User: My starting design is an 84-residue minibinder against small ribosomal subunit protein bS6 from Candidatus Dojkabacteria bacterium.

Target: MQTYEVMILYKPLLLEDIKKNTTSQIEKFVSSKGGSIKEVDNLGKRLLAYPIKKFEEGHYIEYSMNIEPSHINEFERELSLLDNVLRFLVIKK

Starting binder: QDEEYYEKLFRKIAKEFRKNHPSGSEKLKEALKNNDIEEVYKIIMDVLKDNPELREAFIDFYDEFAGKDKRTFRRYIWAIYLMQ

This is the structural model for those sequences.
Amino acid sequence: MQTYEVMILYKPLLLEDIKKNTTSQIEKFVSSKGGSIKEVDNLGKRLLAYPIKKFEEGHYIEYSMNIEPSHINEFERELSLLDNVLRFLVIKK
Amino acid sequence: QDEEYYEKLFRKIAKEFRKNHPSGSEKLKEALKNNDIEEVYKIIMDVLKDNPELREAFIDFYDEFAGKDKRTFRRYIWAIYLMQ
Repeated sequence: MQTYEVMILYKPLLLEDIKKNTTSQIEKFVSSKGGSIKEVDNLGKRLLAYPIKKFEEGHYIEYSMNIEPSHINEFERELSLLDNVLRFLVIKK
Repeated sequence: QDEEYYEKLFRKIAKEFRKNHPSGSEKLKEALKNNDIEEVYKIIMDVLKDNPELREAFIDFYDEFAGKDKRTFRRYIWAIYLMQ
């Protein structure tokens, strides 16, 4: 198991909706691979430098998680398929 | 207050990436993934080469956070990449 820091920029949805729909999906994926989410930190909505998919704001959430490195490429592919995720960055700690 | 200042600063820096060096964002992503803080500094300073006010503001930010509050430093730098 390795620790990863994951910063996700979401569409400017309510935090409650992000937690219910997308964070839940992330938790299920990581758990299905034997990992765990250690921390979820809501950093808030911020203006973007340029519109992304026509959104001028985005919601930033940081995750700390443990997962086997062999699953990270698949995890990144899963993130790229989530409709509410505009951009993301996965960094090995 | 300080947070609003840095949010505006980093939005301006992110705009310079798109204006001055289209491939700079990908280089920044790779430097972040490698935890290469020196390369992050070099990339941003090159992007800001024609904007002395932003360069000085970034240097002040770097001196304040890079060695003292690494979590806050990384979060602001990640935001530069993500908001483009």

How does it sit?

Expert: Binder helix 5 lies across the target's strands, helix 1 meets target residues R46 to Y50, and helix 2 reaches target L89 and V90. All structures and binding effects here come from computation, not measurement.

User: Binder R75 forms salt bridges with target D41 and E62 and touches M7 and L43. Tell me whether the R75A variant gains or loses affinity.

Expert: It loses much of its predicted affinity, and no reliable pose emerges. Alanine probably costs both the charge pairing and the long side chain's packing.

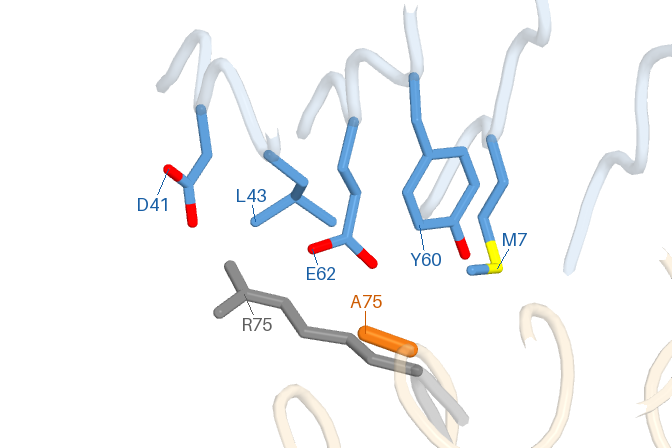
R75A is shown with the old side chain gray, the new one orange, and target M7, D41, L43 and E62 blue. Each close-up shows one of several predicted models, with close polar atoms joined by dashes; the description keeps to bonds found in a majority of the models.

User: Binder M83 touches target L48 and A49, sharing a backbone hydrogen bond with the latter. Does M83F make a better or worse binder?

Expert: A far worse one is predicted, with no dependable placement. A rigid ring may not fit against this target loop.

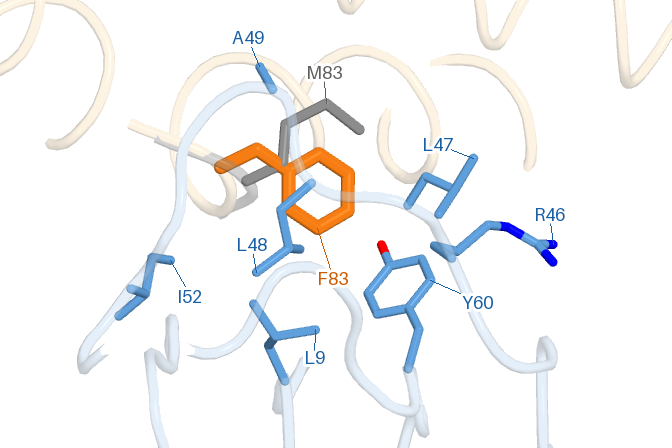
M83F is shown with target L48, A49 and Y60.

User: Binder W78 rests against target E5, M7, E62, L89 and I91. Does W78K reduce binding?

Expert: No, predicted binding rises greatly, making this the current lead. Lysine keeps the hydrophobic contacts and adds salt bridges to target E5 and E62, apparently suiting a greasy patch with an acidic rim.

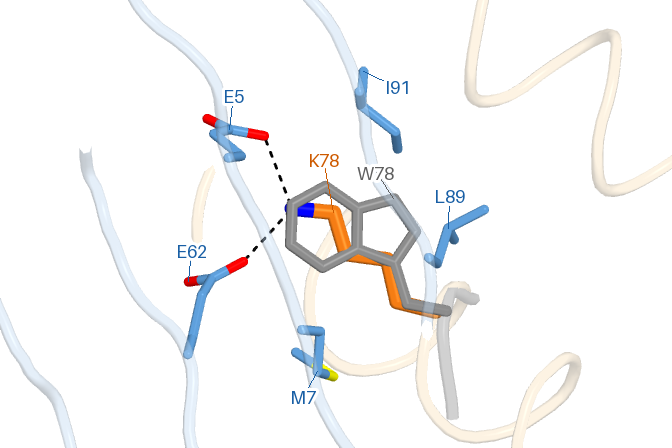
W78K is shown with target E5, M7, E62 and L89.

User: Binder L82 nestles among target M7, Y60, R87 and F88. Does L82Y gain or lose affinity?

Expert: It loses heavily in the prediction, leaving the pose uncertain. The pocket is probably too tight for a larger, more polar ring.

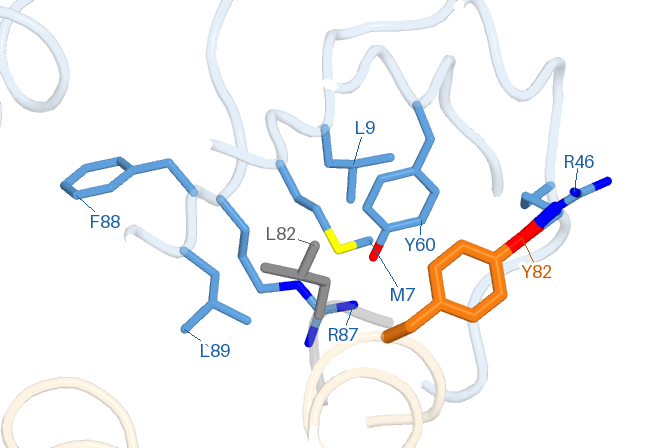
L82Y is shown with target M7, Y60, R87 and F88.

User: Binder E7 forms a salt bridge with target R46. Is the binder better or worse with E7F?

Expert: Better, as modelled, so E7F joins W78K in the current lead. The ring lies against target L43, R46 and Y60, and that broader packing seems to outweigh the lost salt bridge.

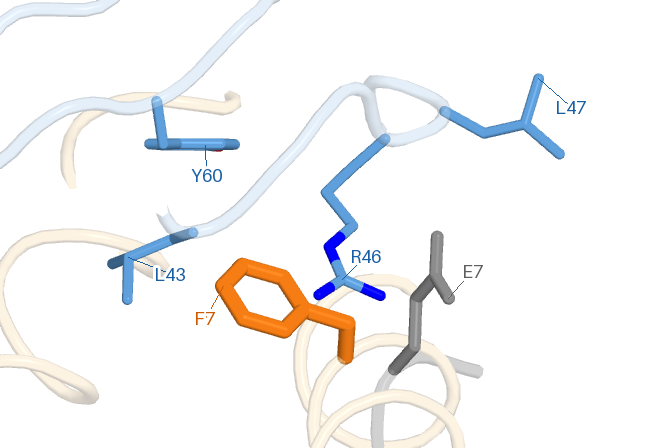
E7F is shown with target L43, R46 and Y60.

User: Binder K78 pairs with target E5 and E62. Does K78Q reduce binding?

Expert: Yes, it reduces predicted binding. Glutamine touches target M7, L89 and I91 but forms no salt bridges, suggesting that positive charge is lysine's advantage.

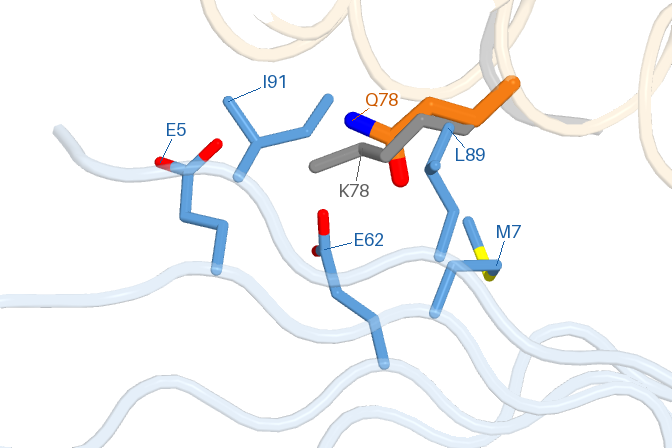
K78Q is shown with target E5, M7, E62 and L89.

User: Binder F7 contacts target L43, R46 and Y60. Tell me whether F7M gains or loses affinity.

Expert: Computed affinity falls sharply. Methionine reaches only target R46, probably lacking the broad face needed to span all three.

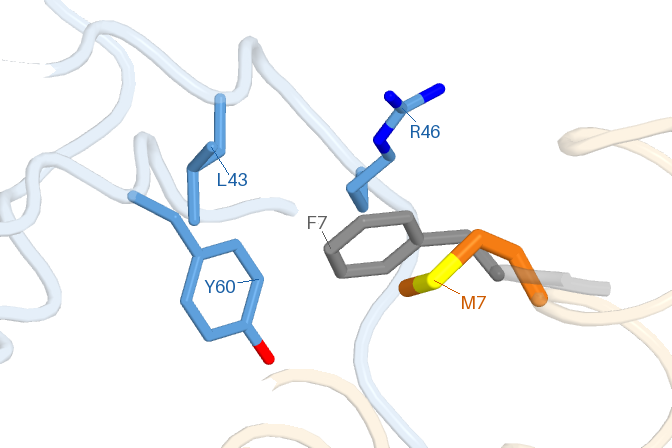
F7M is shown with target L43, R46 and Y60.

User: Binder N35 hydrogen-bonds to target K92's backbone, while binder K78 bridges target E5 and E62. Does N35Y/K78H make a better or worse binder?

Expert: A much worse binder is expected. Tyrosine finds no lasting contact, and histidine keeps only target L89. Losing the salt bridges probably hurts again, though the swaps' effects cannot be separated.

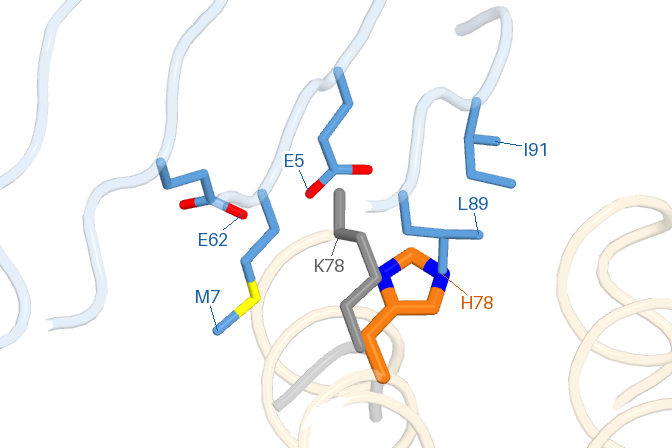
K78H is shown with target E5, E62 and L89.

User: Binder E4 only grazes target R46. Does E4A reduce binding?

Expert: No, predicted binding holds. Alanine also just brushes that arginine, so the position seems to contribute little. The current lead keeps E4.

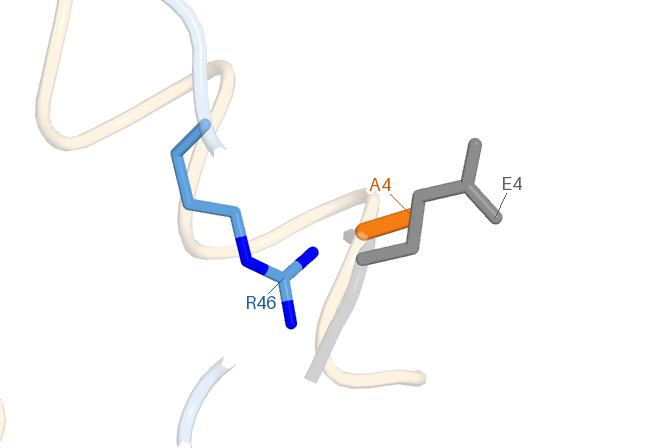
E4A is shown with target R46.

User: Binder K33 touches target I91 and hydrogen-bonds to target V90's backbone, as binder N35 does to target K92's. Does K33V/N35E gain or lose affinity?

Expert: Neither; modelled affinity is about unchanged, and the pair is not kept. Valine skims target I91 and glutamate skims target K93, so both hydrogen bonds look dispensable.

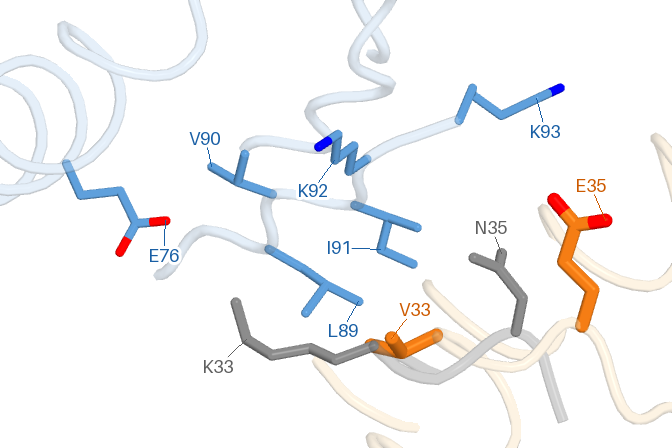
K33V/N35E is shown with target V90, I91, K92 and K93.

User: Binder L32 makes only glancing contact with target L89 and I91. Is the L32N variant better or worse?

Expert: Far worse in the prediction, with no trustworthy pose. Such slight contacts do not explain this; perhaps leucine supports the binder's own fold.

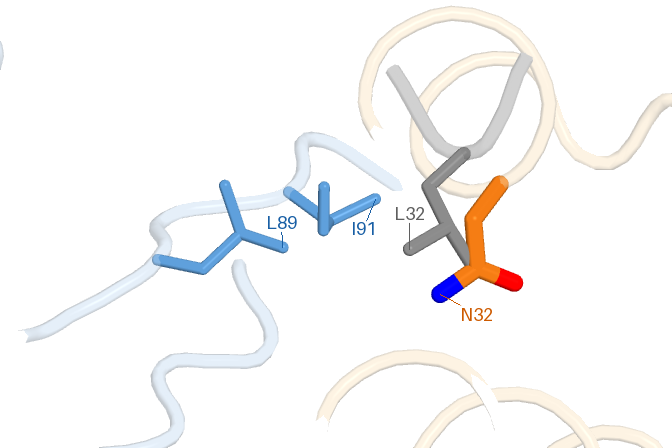
L32N is laid onto the earlier design's pose beside target L89 and I91.

User: Binder R71 forms salt bridges with target E39 and D41. Does R71L reduce binding?

Expert: No, computed binding holds, although leucine has no persistent target contact. Those bridges may be exposed to water and worth little. The current lead stays as it is.

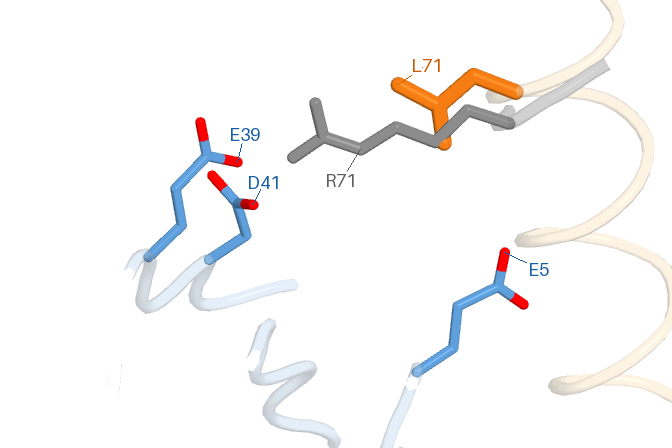
R71L is shown with target E39 and D41.

User: Binder N35 bonds to target K92's backbone, and binder Q84 brushes target I52 and R87. Tell me whether N35E/Q84H gains or loses affinity.

Expert: It loses predicted affinity. Glutamate grazes target K92 and K93, and histidine grazes target A49, Y50 and R87. Binder Y81 also loses its backbone hydrogen bond to target R87. Since N35E is tolerated alongside K33V, Q84H is a suspect, but no variant isolates it.

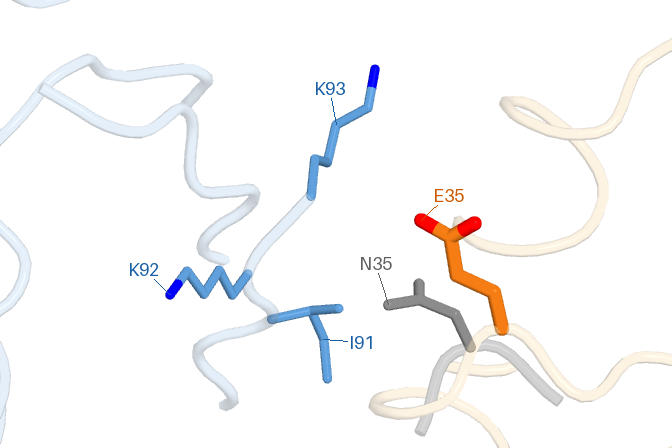
N35E is shown with target I91, K92 and K93.

User: Binder A79 touches target Y60 and bonds to it through its backbone. Binder M83 contacts target L48, Y60 and the A49 backbone. Does A79V/M83N make a better or worse binder?

Expert: A better one is predicted, and both swaps enter the current lead. Valine rests on target Y60, while asparagine hydrogen-bonds to that tyrosine and to target A49's backbone. A compact polar group may suit this loop better than a bulky one, though neither swap can take sole credit.

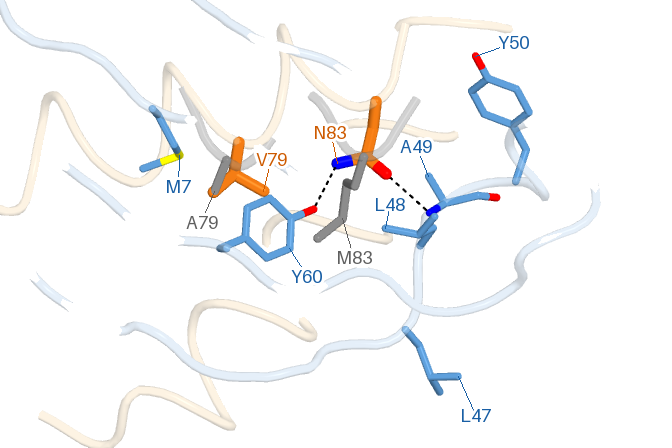
A79V/M83N is shown with target L48, A49 and Y60.

User: Binder Y81 leans on target L89. Does Y81L reduce binding?

Expert: No, binding is expected to hold. Leucine covers the same target residue, so the ring seems unnecessary. The swap is not carried forward.

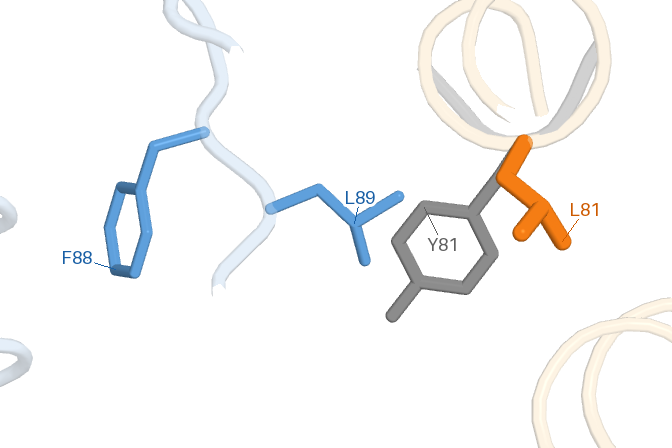
Y81L is shown with target F88 and L89.

User: Binder R71 still pairs with target E39 and D41. Does R71K gain or lose affinity?

Expert: Neither; predicted affinity stays comparable, and the current lead keeps arginine. Lysine preserves both salt bridges at what appears to be a tolerant position.

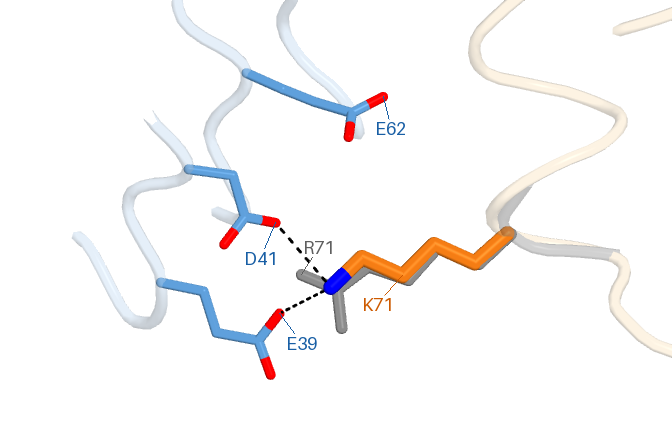
R71K is shown with target E39, D41 and E62.

User: Which design comes out best overall?

Expert: E7F/W78K/A79V/M83N, which has a confidently modelled interface and is predicted to bind far better than the start.

Its sequence: QDEEYYFKLFRKIAKEFRKNHPSGSEKLKEALKNNDIEEVYKIIMDVLKDNPELREAFIDFYDEFAGKDKRTFRRYIKVIYLNQ

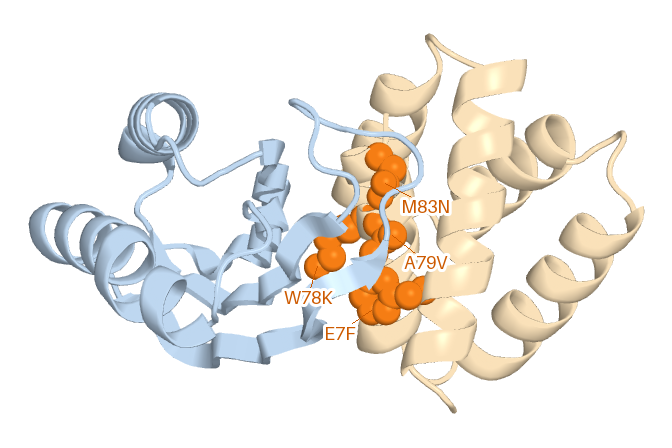
The final complex has the target pale blue and the binder pale orange, with side chains that differ from the start as orange spheres.

User: What does this target want from a binder?

Expert: The predictions favor long, positive side chains at binder positions 75 and 78, pairing with target E5, D41 and E62 while covering nearby hydrophobic residues. They favor leucine at 82 in the pocket by target M7 and F88, and phenylalanine at 7 across target L43, R46 and Y60. Valine at 79 together with asparagine at 83 suits target Y60 and A49.

They argue against shortening binder residue 75, removing the charge at 78, placing aromatic rings at 82 or 83, or trading leucine at 32 for a polar residue such as asparagine. Binder positions 4, 71 and 81 look more forgiving, as do 33 and 35 in the K33V/N35E pair.